# Nanobody variants against a bacterial plasmid stabilisation system protein

Target, a bacterial plasmid stabilisation system protein: MYLVELMPKAIKDLKNIPKPQARKIVDKIQVLENGLTGNIKKLTNFSPEYRLRIGNYRVLFEIEDHTILIYRVLHRKTAYTQR

Starting nanobody, numbered sequentially along the chain: QVQLQESGGGLVQAGGSLRLSCTTSGRSRGPLAISWFRQAPGEEREFVGAIEIVFGNTYYADSVKGRFTISRDNAKNTFYLQMNSLKTEDTAVYYCAAITEIRYDPRKIVDYWGQGTQVTVSS

All structures and binding outcomes here are computed predictions, not laboratory measurements.

1. I53E, in the binder's CDR2, makes predicted binding stronger. The isoleucine only grazes the target's I11 and K15, whereas the glutamate forms a salt bridge with K15. The binder's framework R72 also lies near that lysine, so an acid may ease a meeting of like charges. I53E joins the parent sequence, the best design so far and the basis for the next step.

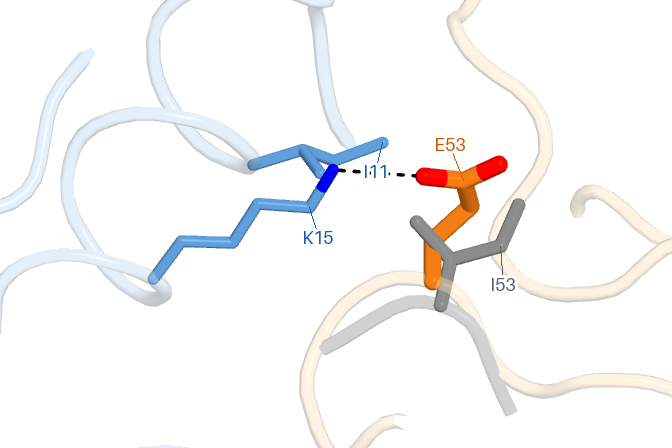
I53E beside target I11 and K15, with the old side chain gray, the new one orange and target residues blue. Only one of the repeated predictions is pictured each time, with dashes for its possible hydrogen bonds; the text goes by what most predictions agree on, which may be fewer bonds.

2. With R29L and G30N together in CDR1, the design scores far below the parent sequence. In the parent, R29 rests against the target's E5 and L69 and pairs with E5's charge, while G30 makes a backbone hydrogen bond to the target's L6. The variant cannot be placed reliably on the target, so its contacts are unknown, and neither change can be singled out. Both are dropped.

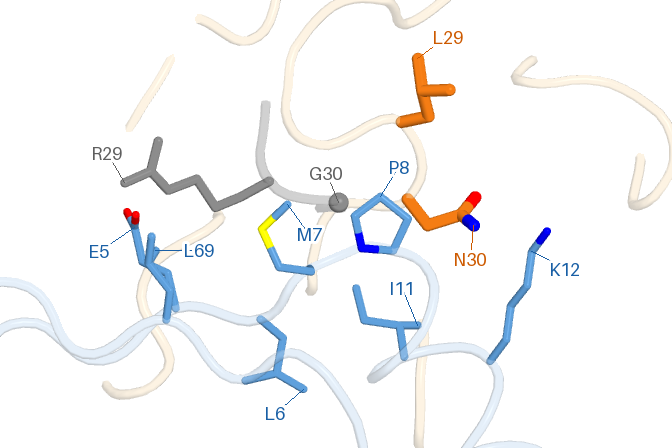
R29L and G30N laid onto the parent's pose, near target E5, L6, M7 and L69.

3. R103N, in CDR3, leaves predicted binding about the same. The arginine's packing and salt bridge with the target's E33 give way to a hydrogen bond, and the binder's E101 gains a hydrogen bond to the backbone of target V4. These polar contacts may compensate for the lost charge pair. The parent sequence keeps R103.

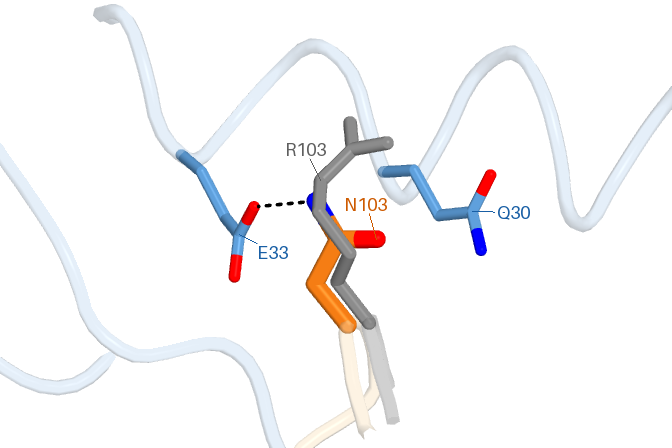
R103N with target Q30 and E33.

4. E101R, also in CDR3, is computed to be highly favorable. The glutamate lies against the target's L3, while the arginine only brushes target L3, V4 and E5. Binder I102 gains packing with target E33, and binder T100 loses its packing with E5. These contacts do not explain so large a gain, though replacing a negative charge with a positive one near the acidic E5 may contribute. E101R is carried forward.

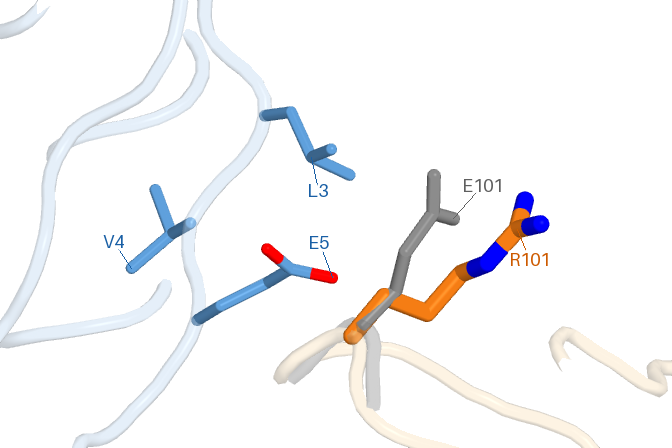
E101R alongside target L3, V4 and E5.

5. Predicted binding is much weaker with R29Y in CDR1. The tyrosine still covers the target's E5 and L69 and reaches its M7, but cannot form the salt bridge with E5. Binder R103 also loses packing against target E33. Since local packing survives, the positive charge is probably what matters at position 29, and arginine stays.

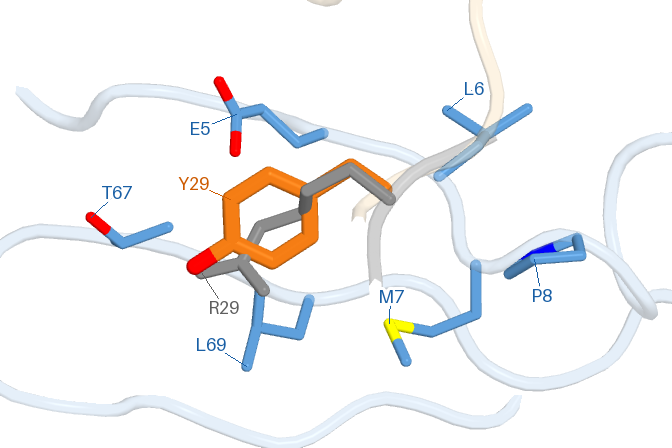
R29Y among target E5, M7, T67 and L69.

6. G30V, in CDR1, scores below the parent sequence. Valine meets the target's P8 and I11, but the backbone bond to target L6 disappears. Binder R29 also leaves target L69, while binder I102 picks up L6. A side chain here seems to hold the loop away from the target's strand, which glycine can approach closely. The change is discarded.

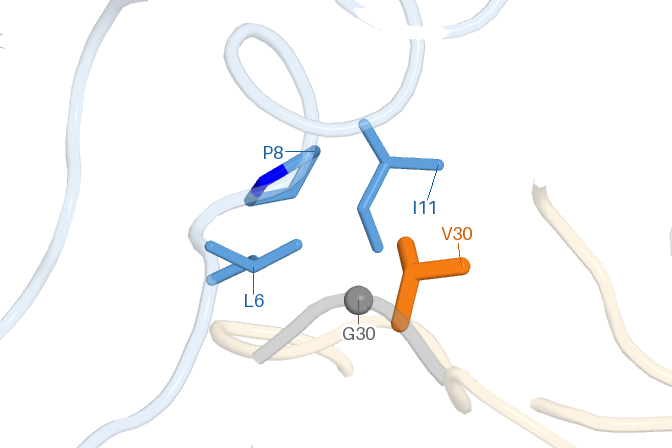
G30V with target L6, P8 and I11.

7. The CDR3 pair I102L and R103N is computed to be unfavorable. Leucine retains the backbone bond with target V4 and most of the packing, but loses contact with target E33 and the hydrogen bond to target Q30. N103 replaces the salt bridge to E33 with a hydrogen bond and no longer leans on Q30. Elsewhere, binder R29 gains a salt bridge with target E64. R103N alone is neutral in step 3, which casts suspicion on the leucine, although the parent sequence differs there. Neither change is kept.

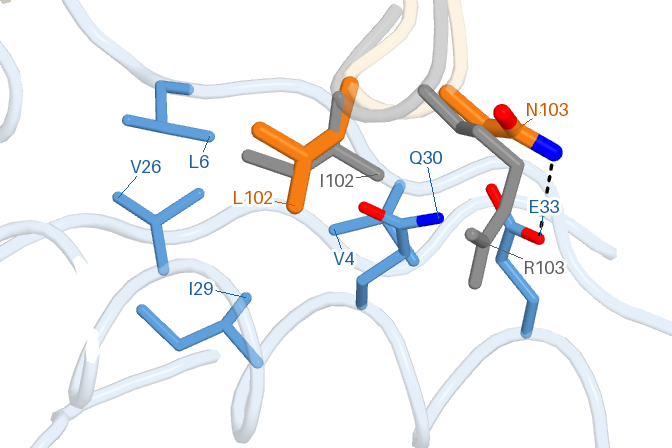
I102L and R103N facing target V4, V26, I29, Q30 and E33.

8. G30I weakens predicted binding. As with valine, contact with the target's helix, here P8, I11 and K12, replaces the backbone bond to target L6. CDR1 appears to shift: binder R29 loses target E5 and L69, while binder R27 reaches target M7, E64 and L69. The new contacts apparently do not repay the losses, and G30 remains.

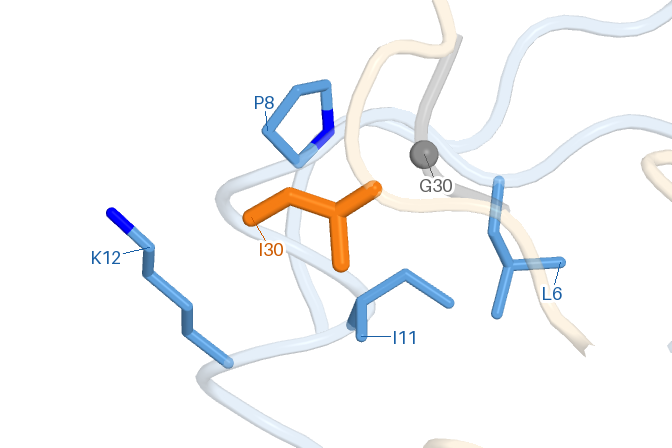
G30I near target L6, P8, I11 and K12.

9. With T100V in CDR3, the design scores below the parent sequence. Valine resembles threonine in size and sits against the target's E5, but lacks the hydroxyl that hydrogen-bonds to it. This suggests that the carboxylate needs a polar partner here. T100 is retained.

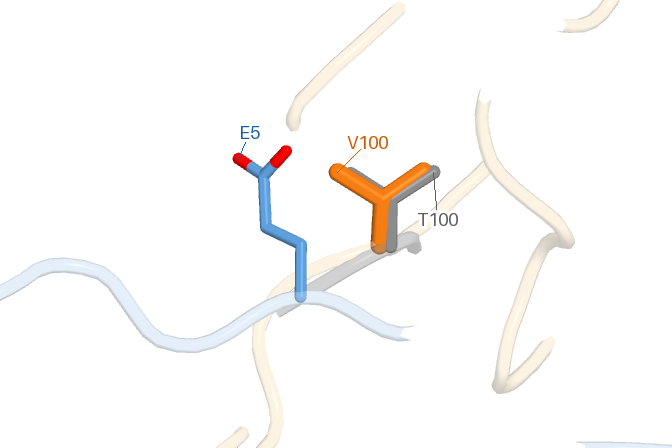
T100V next to target E5.

10. V54I in CDR2 and I109D in CDR3 together give stronger predicted binding. Position 54 rests on the target's L14 before and after, and position 109 has no consistent target contact in either form. Binder I102 and R103 lose packing with target V26 and E33, respectively. The larger isoleucine might fit the hydrophobic surface better, but the contacts neither explain the gain nor assign it to one change. Both enter the parent sequence.

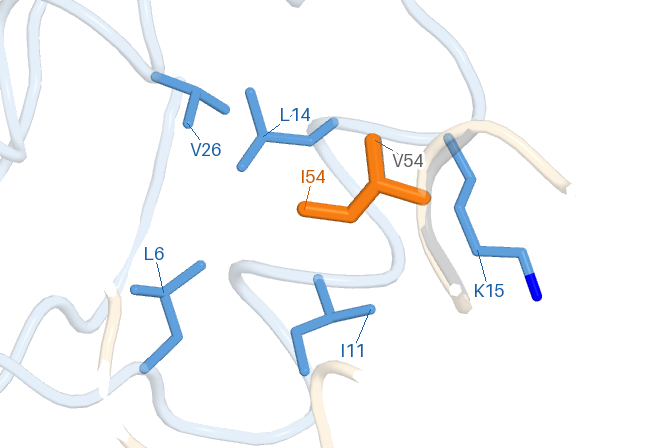
V54I with target L6, I11, L14, K15 and V26.

11. Combining S28R and G30M in CDR1 is computed to be unfavorable. Position 28 stays peripheral, skimming target M7 and, as arginine, P8 too. Methionine lies against target P8 and I11 without the backbone bond to target L6. Binder R29 loses target L69, although binder L32 and I102 gain packing with L6. The resemblance to steps 6 and 8 points to G30M, without isolating it. Both changes are set aside.

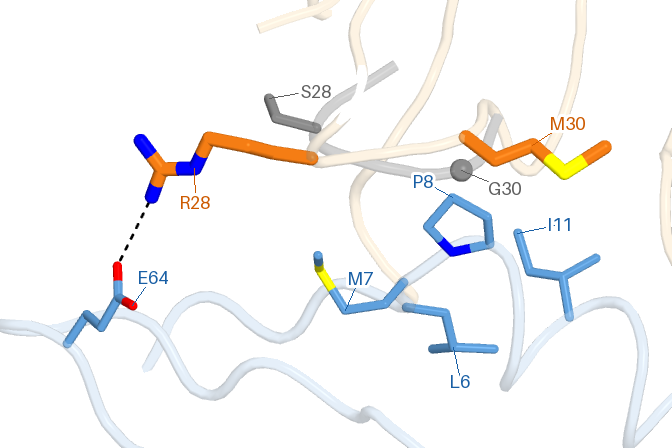
S28R and G30M beside target L6, M7, P8 and I11.

12. L32V, in CDR1, scores about level with the parent sequence. Leucine presses on the target's I11, whereas the shorter valine hardly reaches target I11 or L6. Binder I102 meanwhile exchanges packing with target I29 and E33 for L6 and V26. Close contact at position 32 seems dispensable, but with no gain, L32 stays.

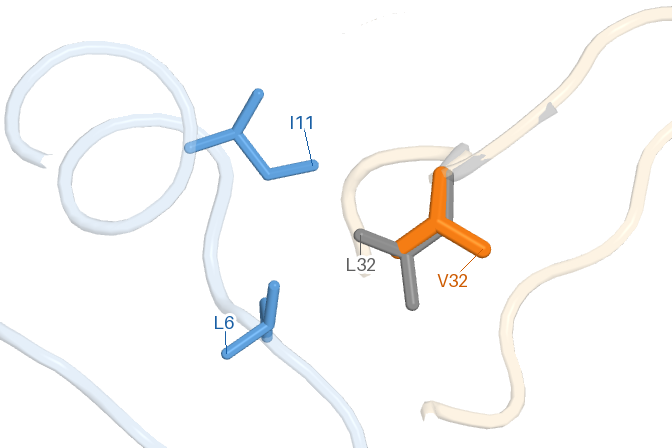
L32V with target L6 and I11.

13. Predicted binding is far weaker with E53L in CDR2 and I102L in CDR3. L53 gives up the salt bridge to the target's K15. L102 again loses the packing with target E33 and the hydrogen bond to target Q30. Both variants containing I102L fare poorly, suggesting that isoleucine's branching suits this site between strand and helix, but the leucine is never tested alone. The parent sequence is unchanged.

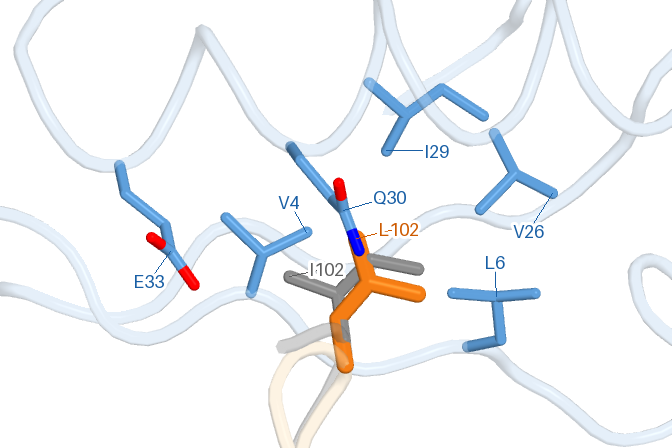
I102L among target V4, I29, Q30 and E33.

14. P31Y, in CDR1, is computed to be roughly neutral. Proline and tyrosine both make only glancing contact with the target's I11, so this position probably contributes little directly. Binder E53, I54 and I102 gain packing with target K15, I11 and L6, respectively, without evident benefit. P31 is kept.

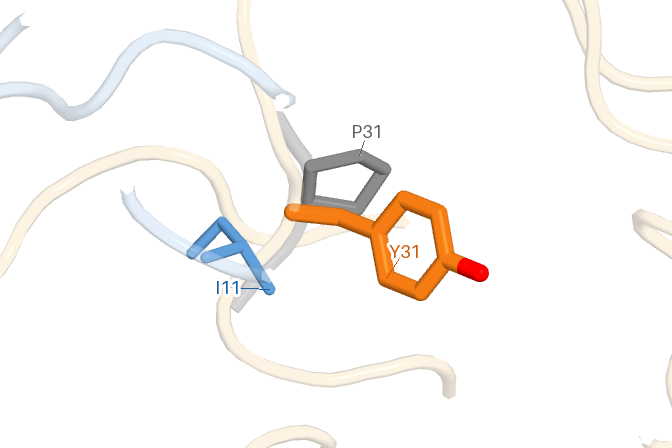
P31Y near target I11.

15. R27K, in CDR1, makes little difference to predicted binding. Both side chains are positive and scarcely reach the target's P8, as fits a tolerant position at the rim of the interface. The parent sequence retains R27.

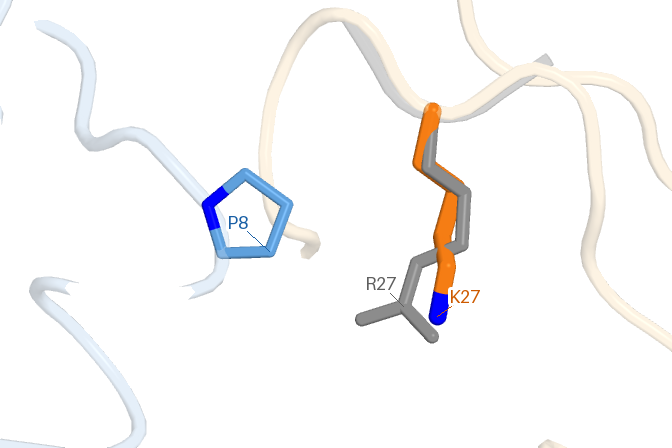
R27K beside target P8.

16. E53I, which restores the starting residue in CDR2, scores about the same as the parent sequence. The salt bridge to target K15 is lost, leaving light contact with target I11 and K15. This qualifies step 1: the glutamate's benefit may depend on the rest of the binder, which now carries E101R, V54I and I109D. The contacts do not show why. E53 stays.

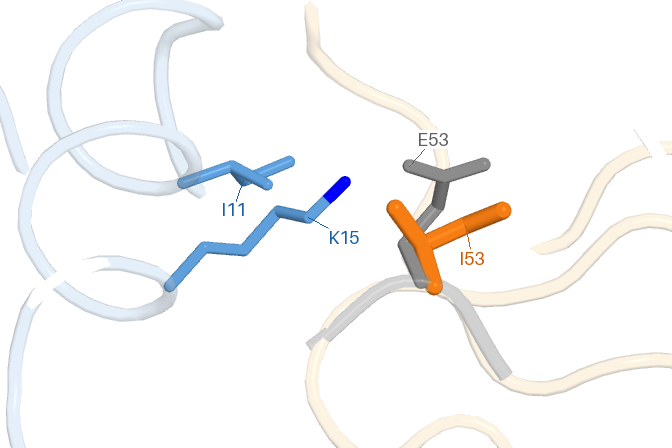
E53I with target I11 and K15.

17. With R27G in CDR1, predicted binding is essentially unchanged. Glycine, like arginine, only grazes the target's P8. Together with step 15, this suggests that neither charge nor side-chain length matters much here. The change is not adopted.

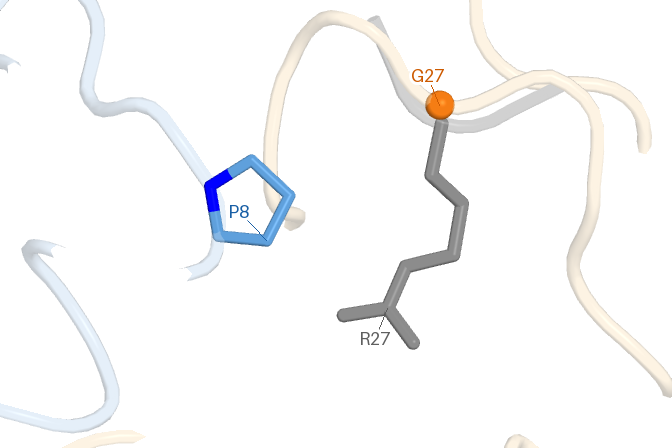
R27G next to target P8.

The best design overall is the parent sequence from step 10, carrying I53E, V54I, E101R and I109D. Its predicted binding is much stronger than that of the start, and its interface is modelled with confidence.

Final sequence: QVQLQESGGGLVQAGGSLRLSCTTSGRSRGPLAISWFRQAPGEEREFVGAIEEIFGNTYYADSVKGRFTISRDNAKNTFYLQMNSLKTEDTAVYYCAAITRIRYDPRKDVDYWGQGTQVTVSS

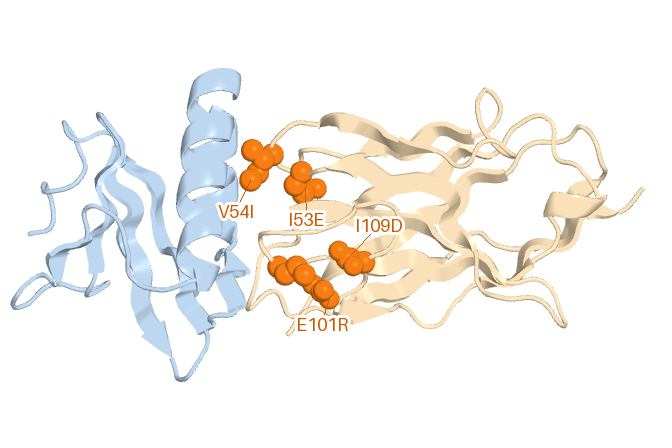
The whole final complex, with the target pale blue, the binder pale orange and side chains that differ from the start as orange spheres.

The predictions favor a binder that makes backbone hydrogen bonds to the target's strand, from G30 to target L6 and from I102 to target V4. Around the target's E5, they favor positive or hydrogen-bonding side chains: arginine at 29 for the salt bridge, threonine at 100 for its hydroxyl, and arginine over glutamate at 101.

Against the target's helices, the best model uses hydrophobic side chains. Binder I102 meets target I29, Q30 and E33, binder I54 covers target L14, and binder F55, which is never varied, lies on target A22, R23 and V26. The salt bridges from binder E53 and R103 appear less essential, since each can be lost without cost in at least one background. Binder positions 27, 31 and 32 tolerate the changes tried.

The predictions argue against replacing the glycine at 30, removing the charge at 29 or losing the hydroxyl at 100, and, less certainly, against leucine at 102. At 29, 30 and 100, added nonpolar contact does not appear to make up for a lost salt bridge or hydrogen bond.